Designing a minibinder for a Rhabditida C2 domain-containing protein

Target sequence: MKRQTDPENEMLFKGYSIDEPLNLLVLVKNAVLHGPPEEFHCYVTVKLQNVKSTTPAVKGNNPSWEQEFIFETNRLDQGLLIELWNKGVLWDKLLGVHHIPLTMIPYSPVPGTGYYIGIDKEFEMRNGVTIGSRTPTGHTLMIDVRFELPYG

Starting binder sequence: MRRFEFYQERDEFYVYDLDGDDDDWYMLRRDNIDAILNGDDDSDEARWLRRVLRDYYQDFRKRRR

Structure prediction before any mutation:
């Protein structure tokens, strides 16, 4: 198993410590989608830097994945990008995204109950930073995102 | 005057429709490219996309051995 969240030239900076990498746990629970259930075959992609994790696609307008992903990082100047995709016959269509700066993610010893995030369309993409403000799509996603506590 | 922008990440092709109403992003897998190239959708968008894909996909195939 390999894990890589490298910014360029990481060896030149003192920000990395192999003794202190953090585990970021992302639980993708379920979504509430606006529209008829037959229009949706959705999956969620979670990205941190150059690492991507993807749920299976699930049919319906209330899909449930209940899938946890683990990312390892020792840099908090990045963001977590969450993408909601609708799988099609010929192509998949992006329904929207949500971006979470790592500095906003709490530490917790146990999984939480989750919280809803809104899925936004029409954003300007920049290296993990959402810079557009748009009318929400009306779709919501329930996730639980936390850093593992440093050892006690 | 480009209608689509393409970005490639391994075997996934990300397509942005510059003329779309909602700034639409699409993702194509290799198998889907063949279906688009051989499809019978006669819309202006499909014909444009097929033309662009044929040029780009030919270059892509030449680089892979």
């Amino acid at each position: 198993m390999k894990r890589q969240t490298d910014p360029e030239n990481e060896m030149l900076f003192k920000g990395y410590s192999i003794d202190e990498p953090l585990n970021l746990l992302v639980l993708v629970k379920n979504a509430v989608l606006h529209g008829p259930p037959e229009e949706f075959h959705c999956y969620v992609t979670v990205k941190l830097q150059n690492v991507k994790s993807t749920t299976p696609a699930v049919k319906g307008n209330n899909p449930s994945w209940e899938q946890e992903f683990i990312f390892e990082t020792n840099r908090l100047d990045q963001g977590l990008l969450i993408e909601l995709w609708n799988k099609g016959v010929l192509w998949d269509k992006l329904l929207g995204v949500h971006h979470i700066p790592l500095t906003m993610i709490p530490y917790s010893p146990v999984p939480g109950t989750g919280y809803y995030i809104g899925i936004d369309k029409e954003f300007e993409m920049r290296n993990g930073v959402t810079i557009g403000s748009r009318t929400p799509t009306g779709h919501t996603l329930m996730i639980d995102v936390r850093f593992e506590l440093p050892y006690g | 005057m480009r209608r689509f922008e393409f970005y490639q990440e391994r075997d996934e092709f990300y397509v942005y429709d510059l003329d779309g109403d909602d700034d639409d992003w699409y993702m194509l897998r290799r198998d889907n490219i063949d279906a688009i190239l051989n499809g019978d959708d006669d819309s202006d968008e499909a014909r444009w996309l097929r033309r662009v894909l044929r040029d780009y996909y030919q270059d892509f195939r030449k680089r892979r051995r």

The target site includes a hydrophobic stretch, Val89, Leu90 and Trp91, followed by Asp92, Lys93 and Leu94, with Tyr43, Lys52, Trp85, Lys121 and Glu122 nearby. The 65-residue binder pairs its third strand with the backbone of target Asp92 and Leu94. All structures and effects on binding here are computational predictions, not measurements. Each binder mutant is made from, and compared with, the best design so far, called the incumbent.

Suppose E12D+D22W+L28W is introduced where binder Glu12 pairs with target Lys52, Asp22 touches Lys121 and Leu28 rests on Trp91. What happens to binding? It likely weakens greatly. No reliable bound structure emerges, and the three mutations cannot be judged separately.

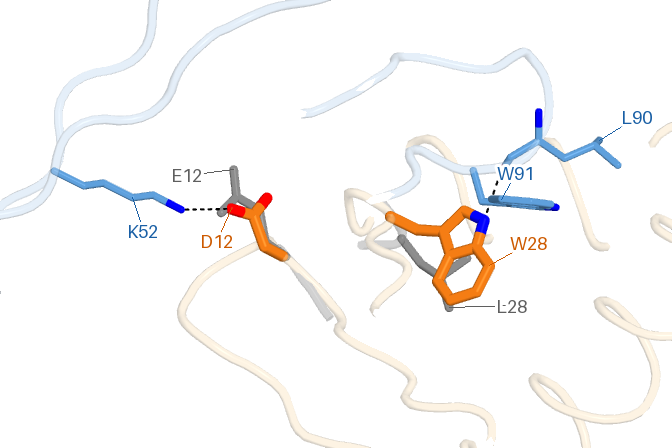
L28W and E12D, with old side chains in gray, new ones in orange, and target Lys52, Leu90 and Trp91 in blue. Only one of the repeated predictions is pictured each time, with dashes for its possible hydrogen bonds; the description keeps to bonds found in a majority of the models.

Is L28R alone, replacing that third-strand contact with target Trp91, bad news for binding? Yes, the prediction is very bad news. Again the binder cannot be placed with confidence, which suggests that a charged side chain is a poor substitute for leucine against the indole ring.

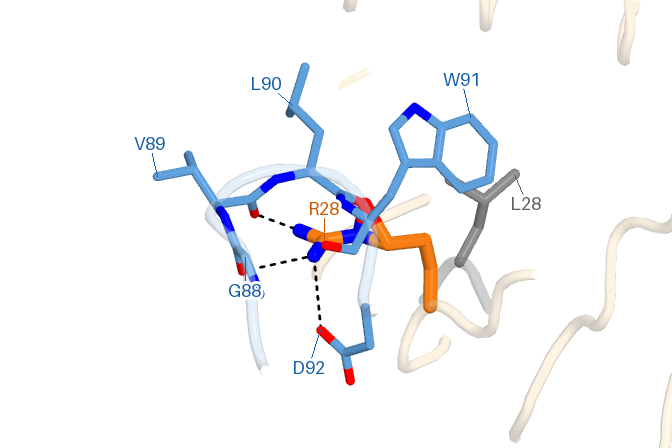
L28R beside target Leu90, Trp91 and Asp92.

Binder Asn32, in the first helix, touches target Leu90 and hydrogen-bonds to its backbone. Does N32R lose affinity? No, predicted affinity is preserved, and the incumbent stays. Arginine still touches Leu90 but bonds to the Val89 backbone. Added contacts from the binder's second helix may offset the lost salt bridge between binder Arg29 and target Asp92.

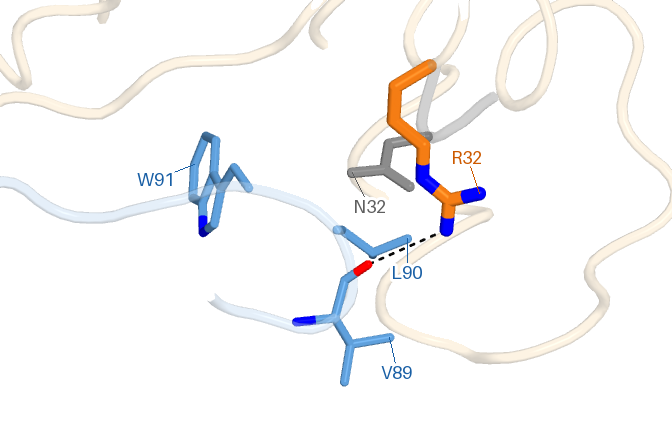
N32R beside target Val89, Leu90 and Trp91.

Suppose I36V shortens a first-helix residue lying against target Leu90 and Trp91. How does binding respond? It likely improves greatly, and this mutant becomes the incumbent. Valine keeps both contacts, while binder Ala35 reaches Leu90, Ala46 reaches Trp91 and Glu45 forms a salt bridge with Lys93. The smaller side chain may let both helices settle closer to the target.

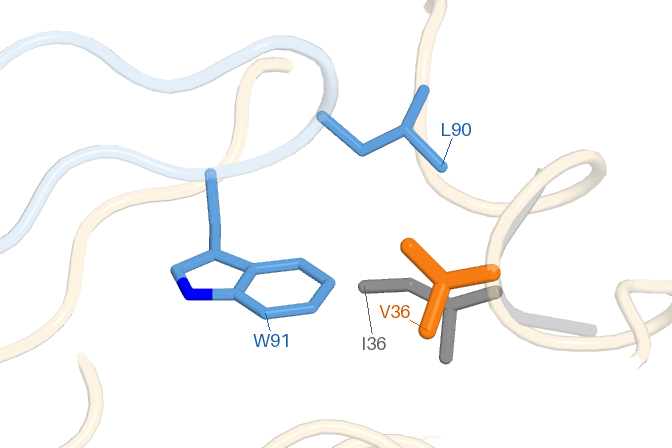
I36V with target Leu90 and Trp91.

Binder Leu28 and Ala46 touch target Trp91, and Glu45 pairs with Lys93. Is L28F+E45M+A46F bad news? Yes, predicted binding is far weaker. Both phenylalanines meet Trp91, but Met45 makes no lasting contact, and binder Asn32 and Val36 stop packing against Leu90. Crowding, the missing salt bridge or both could be responsible.

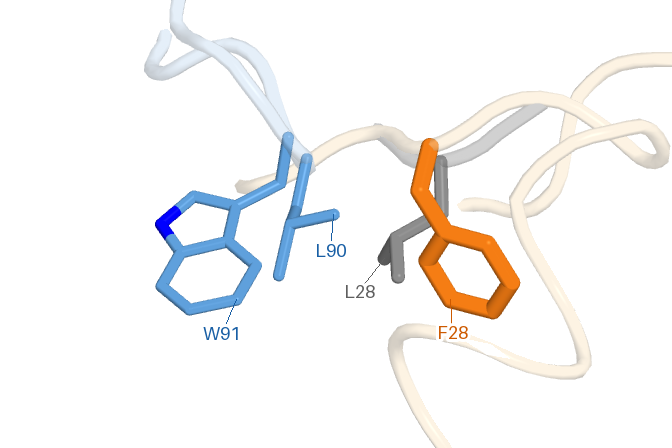
L28F with target Leu90 and Trp91.

Along the binder's third strand, Tyr26 touches target Trp91 and Lys93, Met27 touches Trp85 and pairs with the Asp92 backbone, and Leu28 meets Trp91. Does Y26L+M27Y+L28D lose affinity? Yes, a large loss is predicted, with no dependable bound arrangement. Changing three consecutive contact residues probably disrupts the strand's fit against the tryptophans.

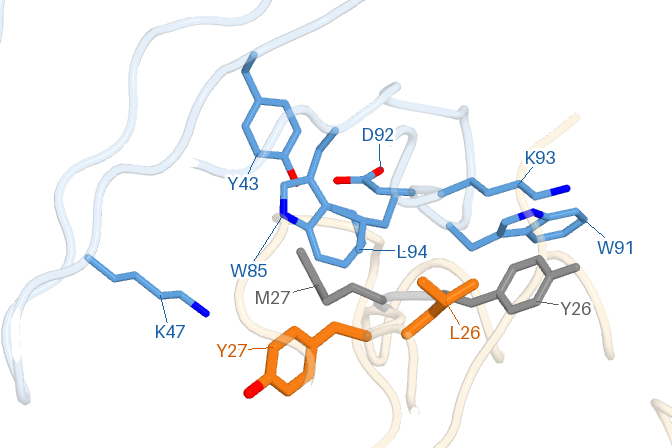
M27Y and Y26L, overlaid on the incumbent's pose, with target Trp85, Trp91, Asp92 and Lys93.

Suppose D23E+Y26F+L49Y is made where binder Asp23 grazes target Lys121 and Glu122, Tyr26 meets Trp91 and Lys93, and second-helix Leu49 meets Trp91. What follows? Binding probably weakens sharply. Both new rings retain the old contacts and Glu23 touches Glu122. Binder Ala35 leaves Leu90, but other contacts appear, so the contacts do not readily explain the drop.

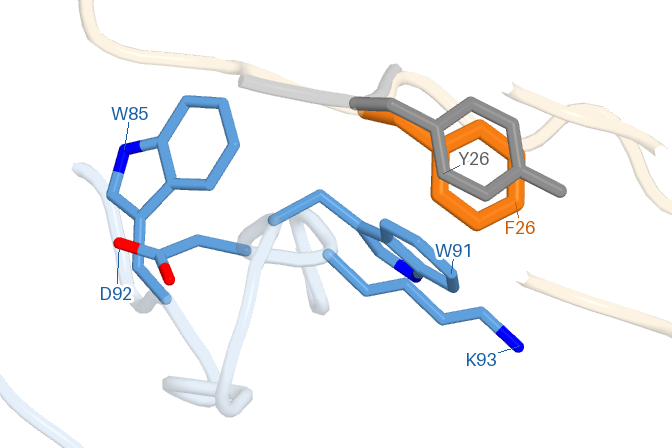
Y26F among target Trp85, Trp91 and Lys93.

Is L28S+N32A+E45K bad news, given that the original residues contact target Trp91, Leu90 and Lys93, respectively? Yes, computed binding is far worse, and the binder's placement is uncertain. Plausibly, serine gives up hydrophobic surface, alanine cannot make a side-chain hydrogen bond, and lysine repels Lys93.

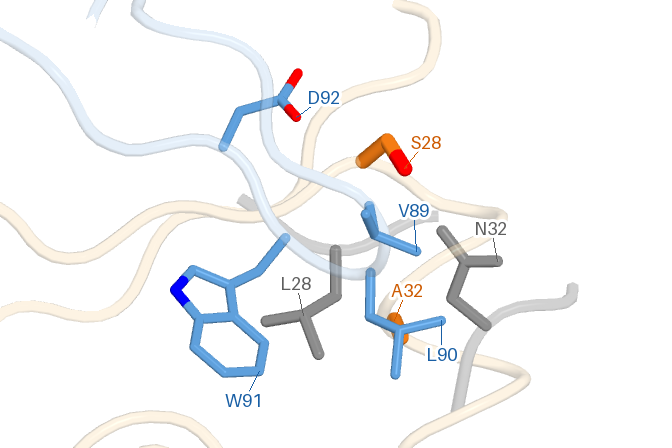
N32A and L28S, overlaid on the incumbent's pose, with target Val89, Leu90 and Trp91.

Binder Glu12 pairs with target Lys52, Tyr26 touches Trp91 and Lys93, and Leu49 touches Trp91. Does E12D+Y26A+L49F lose affinity? Yes, it is expected to lose a great deal. No convincing complex is predicted. Removing the tyrosine ring may leave a gap, although the other mutations could contribute.

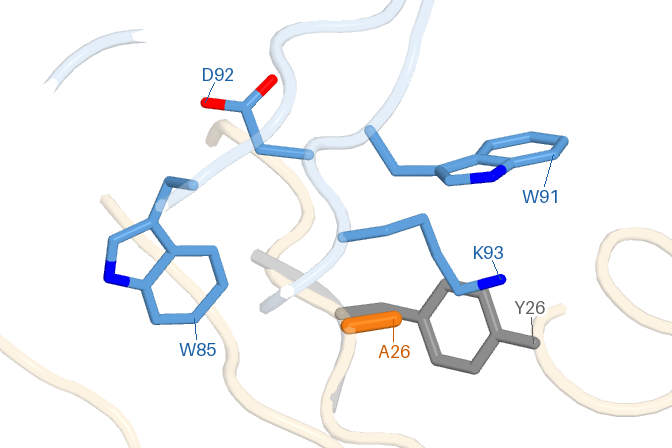
Y26A with target Trp85, Trp91 and Lys93.

Suppose D22P+D23E+L49E replaces two loop aspartates that skim target Lys121, along with the leucine on Trp91. What happens to binding? It likely falls steeply. The binder shifts: Pro22 has no stable partner, Glu23 meets Lys121 and Glu49 meets Leu90, while Asn32 and Ala35 let go of Leu90. A carboxylate may be unwelcome against Trp91.

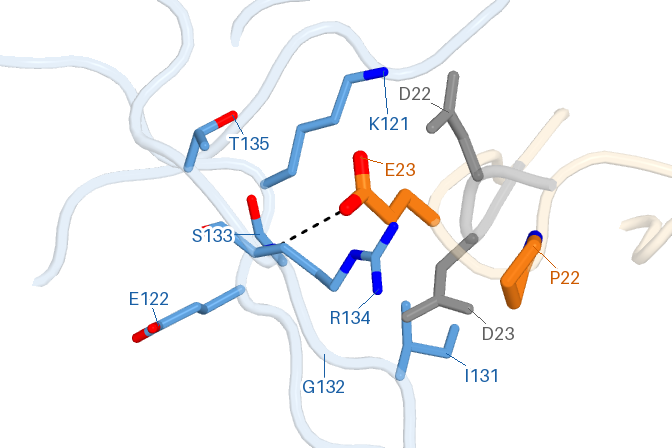
D23E and D22P near target Lys121, Glu122 and Arg134.

Binder Asp23 brushes target Lys121 and Glu122, Ala35 touches Leu90, and Leu49 touches Trp91. Is D23V+A35V+L49F bad news? Yes, modelled binding is weaker. Val23 only brushes Glu122, while Val35 and Phe49 keep the old partners. Binder Glu45 trades its Lys93 salt bridge for contact with Trp91, perhaps because added bulk alters the packing.

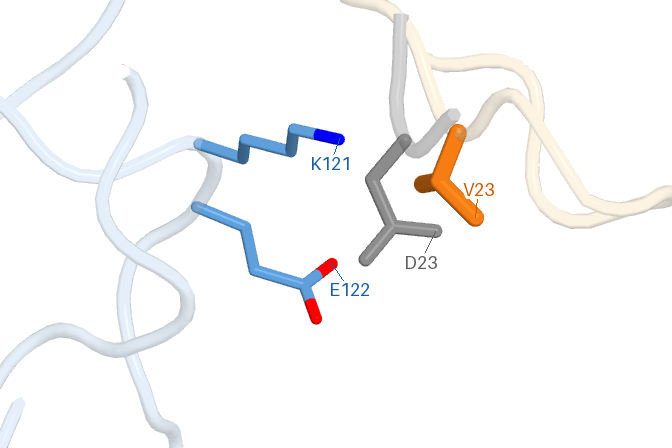
D23V near target Lys121 and Glu122.

Binder Phe6 has no consistent target contact, Tyr14 touches target Trp85 and hydrogen-bonds to Lys52, and Glu45 pairs with Lys93. Does F6L+Y14F+E45D lose affinity? No, it gains predicted affinity and becomes the incumbent. Leu6 stays off the interface, Phe14 keeps Trp85, and Asp45 lies against Trp91. The two lost polar interactions seem dispensable here, though no single mutation can take the credit.

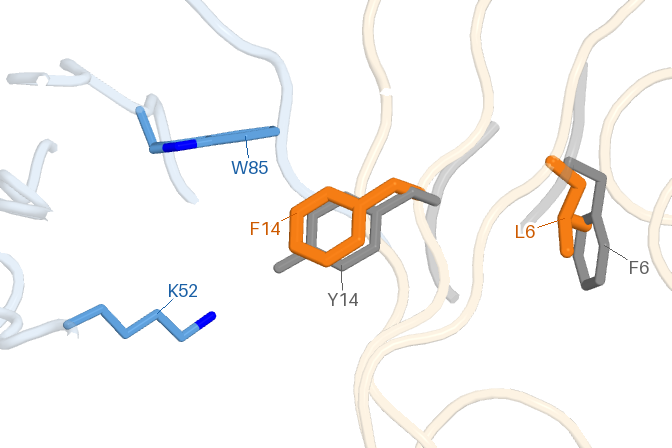
Y14F and F6L, with target Lys52 and Trp85.

Suppose M27L+A35P+Y57R is introduced where binder Met27 engages target Trp85 and Asp92, Ala35 touches Leu90, and Tyr57 has no regular partner. How does binding fare? It is probably much weaker. Leu27 keeps methionine's contacts, but neither Pro35 nor Arg57 holds onto the target. Proline, which lacks a backbone amide hydrogen, may distort the first helix.

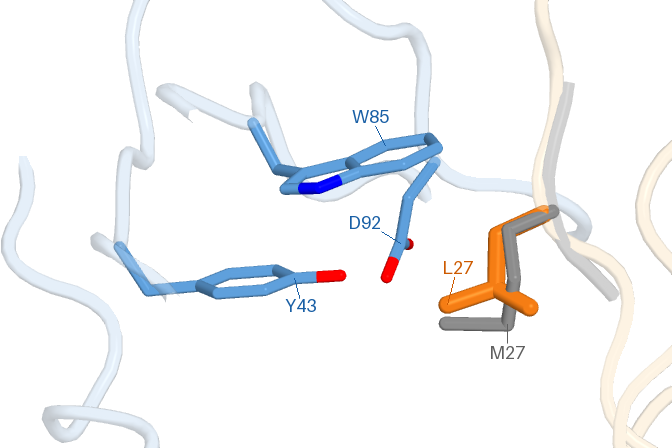
M27L with target Tyr43, Trp85 and Asp92.

Is E5R+M27L+A35P bad news, repeating two of those mutations while changing Glu5, a first-strand residue off the interface? Yes, predicted binding is again far worse. Leu27 keeps its partners, Arg5 and Pro35 have none, and binder Leu28 and Ala46 lose Trp91. The shared pair is the likely cause, but its members are never separated.

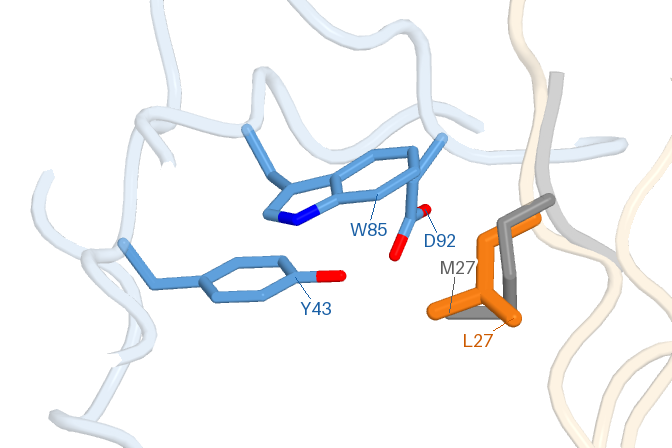
M27L in this mutant, beside target Tyr43, Trp85 and Asp92.

Binder Tyr7 lacks a steady target partner, loop residue Asp41 grazes target Trp91, and Leu49 packs against it. Does Y7H+D41P+L49M lose affinity? No, computed affinity is about the same, so the incumbent remains. His7 and Pro41 sit off the interface, while Met49 keeps Trp91, suggesting that a flexible hydrophobic chain can stand in for leucine.

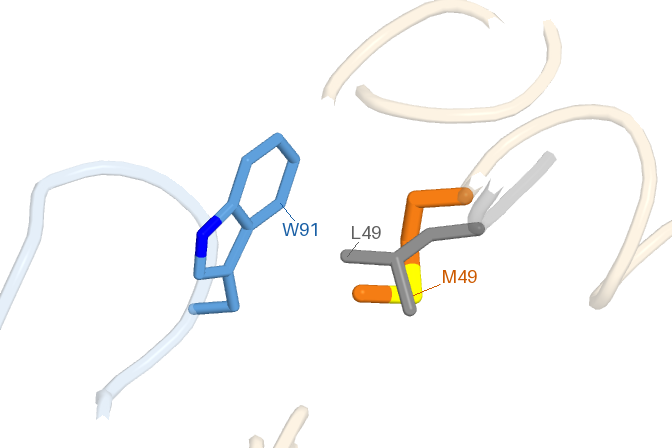
L49M beside target Trp91.

Suppose D23A+W25T+D45L is made where binder Asp23 touches target Glu122, Trp25 pairs with Leu94, and Asp45 touches Trp91. What happens to binding? Probably very little, and the mutations are not kept. Ala23 meets Phe123, Leu45 meets Trp91, and Thr25 preserves both packing and backbone bonding with Leu94. Strand pairing there apparently needs no large ring.

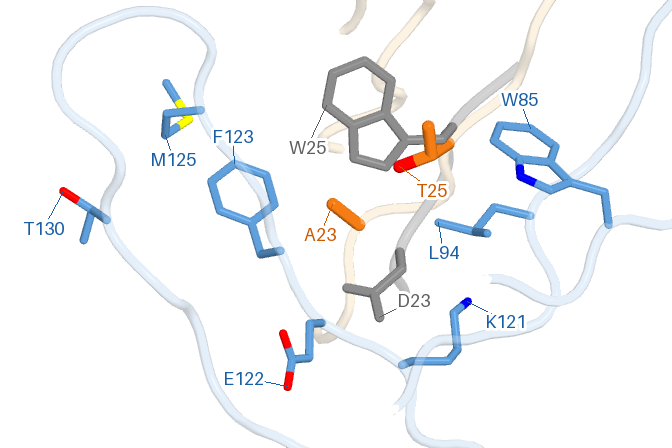
W25T and D23A with target Leu94, Glu122 and Phe123.

Binder Leu28 and Leu49 rest on target Trp91, and Ala35 on Leu90. Is L28Q+A35L+L49V bad news? Yes, a severe loss of binding is predicted, without a trustworthy pose. This fits a preference for leucine at binder position 28, although the other size changes may matter too.

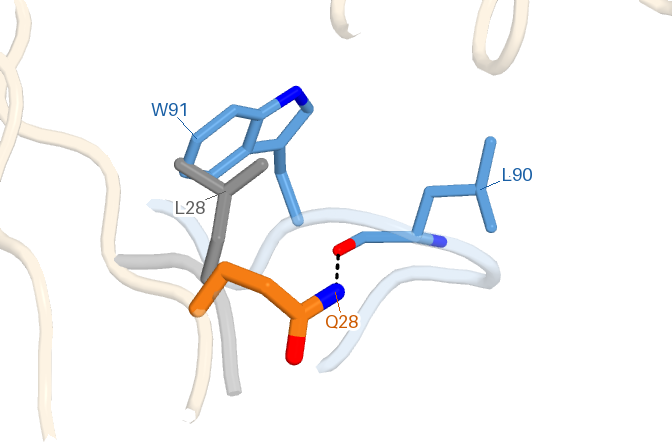
L28Q beside target Leu90 and Trp91.

Binder Asp23 contacts target Glu122, Tyr26 contacts Trp91 and Lys93, and Ala35 contacts Leu90. Does D23E+Y26P+A35S lose affinity? Yes, the expected loss is large. Pro26 keeps tyrosine's partners, but Glu23 and Ser35 disengage and the binder moves, separating its Trp25 from Leu94 and its Phe14 from Trp85. Proline probably disturbs the strand pairing.

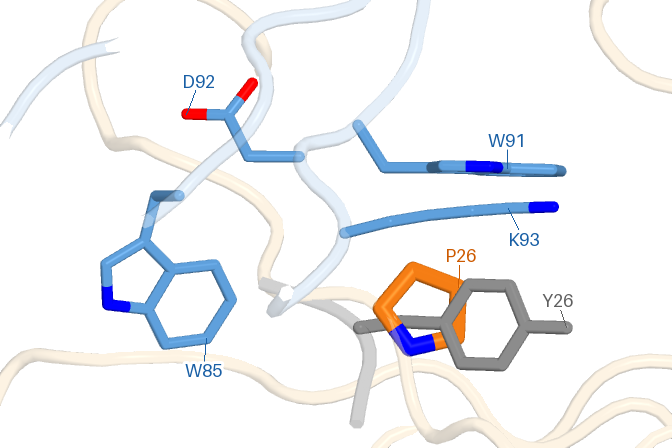
Y26P with target Trp91, Asp92 and Lys93.

Suppose F14E replaces the second-strand ring lying on target Trp85. What happens to binding? It probably weakens. Glutamate loses Trp85 and only grazes target Lys47, suggesting that aromatic packing is worth more here than a negative charge near the lysines.

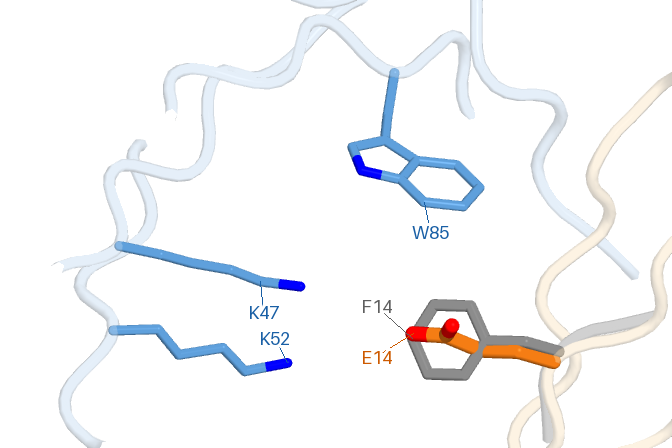
F14E with target Lys47, Lys52 and Trp85.

The best design overall, predicted to bind far better than the start, carries F6L+Y14F+I36V+E45D: MRRFELYQERDEFFVYDLDGDDDDWYMLRRDNIDAVLNGDDDSDDARWLRRVLRDYYQDFRKRRR

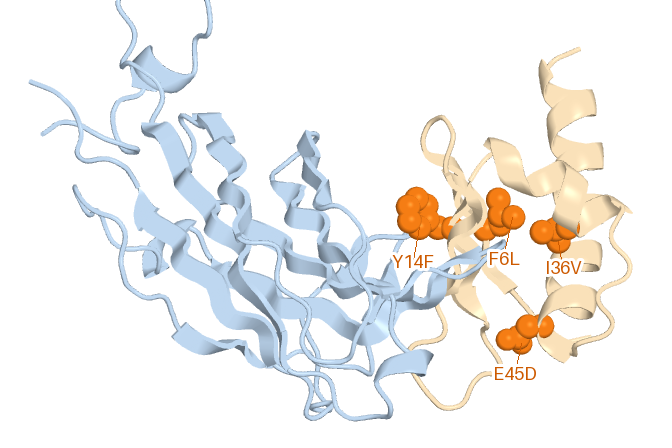
The final complex, with the target pale blue, the binder pale orange and side chains that differ from the start as orange spheres.

The predictions favor a binder that fits closely around target Leu90 and Trp91. Binder Asn32, Ala35 and Val36 cover Leu90, while Tyr26, Leu28, Asp45, Ala46 and Leu49 surround Trp91. The clearest preferences, from single mutations, are valine over isoleucine at binder position 36 and leucine over arginine at 28. Combined mutants suggest keeping tyrosine at 26, small residues at 35 and 46, and leucine or methionine at 49.

They also favor backbone pairing of binder positions 25 and 27 with target Leu94 and Asp92, with a ring at 14 and probably methionine at 27 against Trp85. Binder Glu12, Asp24 and Arg29 supply salt bridges to target Lys52, Lys93 and Asp92, though their individual worth is untested. Binder positions 23, 25, 32 and 45 allow some variety. The predictions argue against charge at 14 or 28 and, less certainly, against added bulk or charge at 49 and proline in the pairing strand or first helix.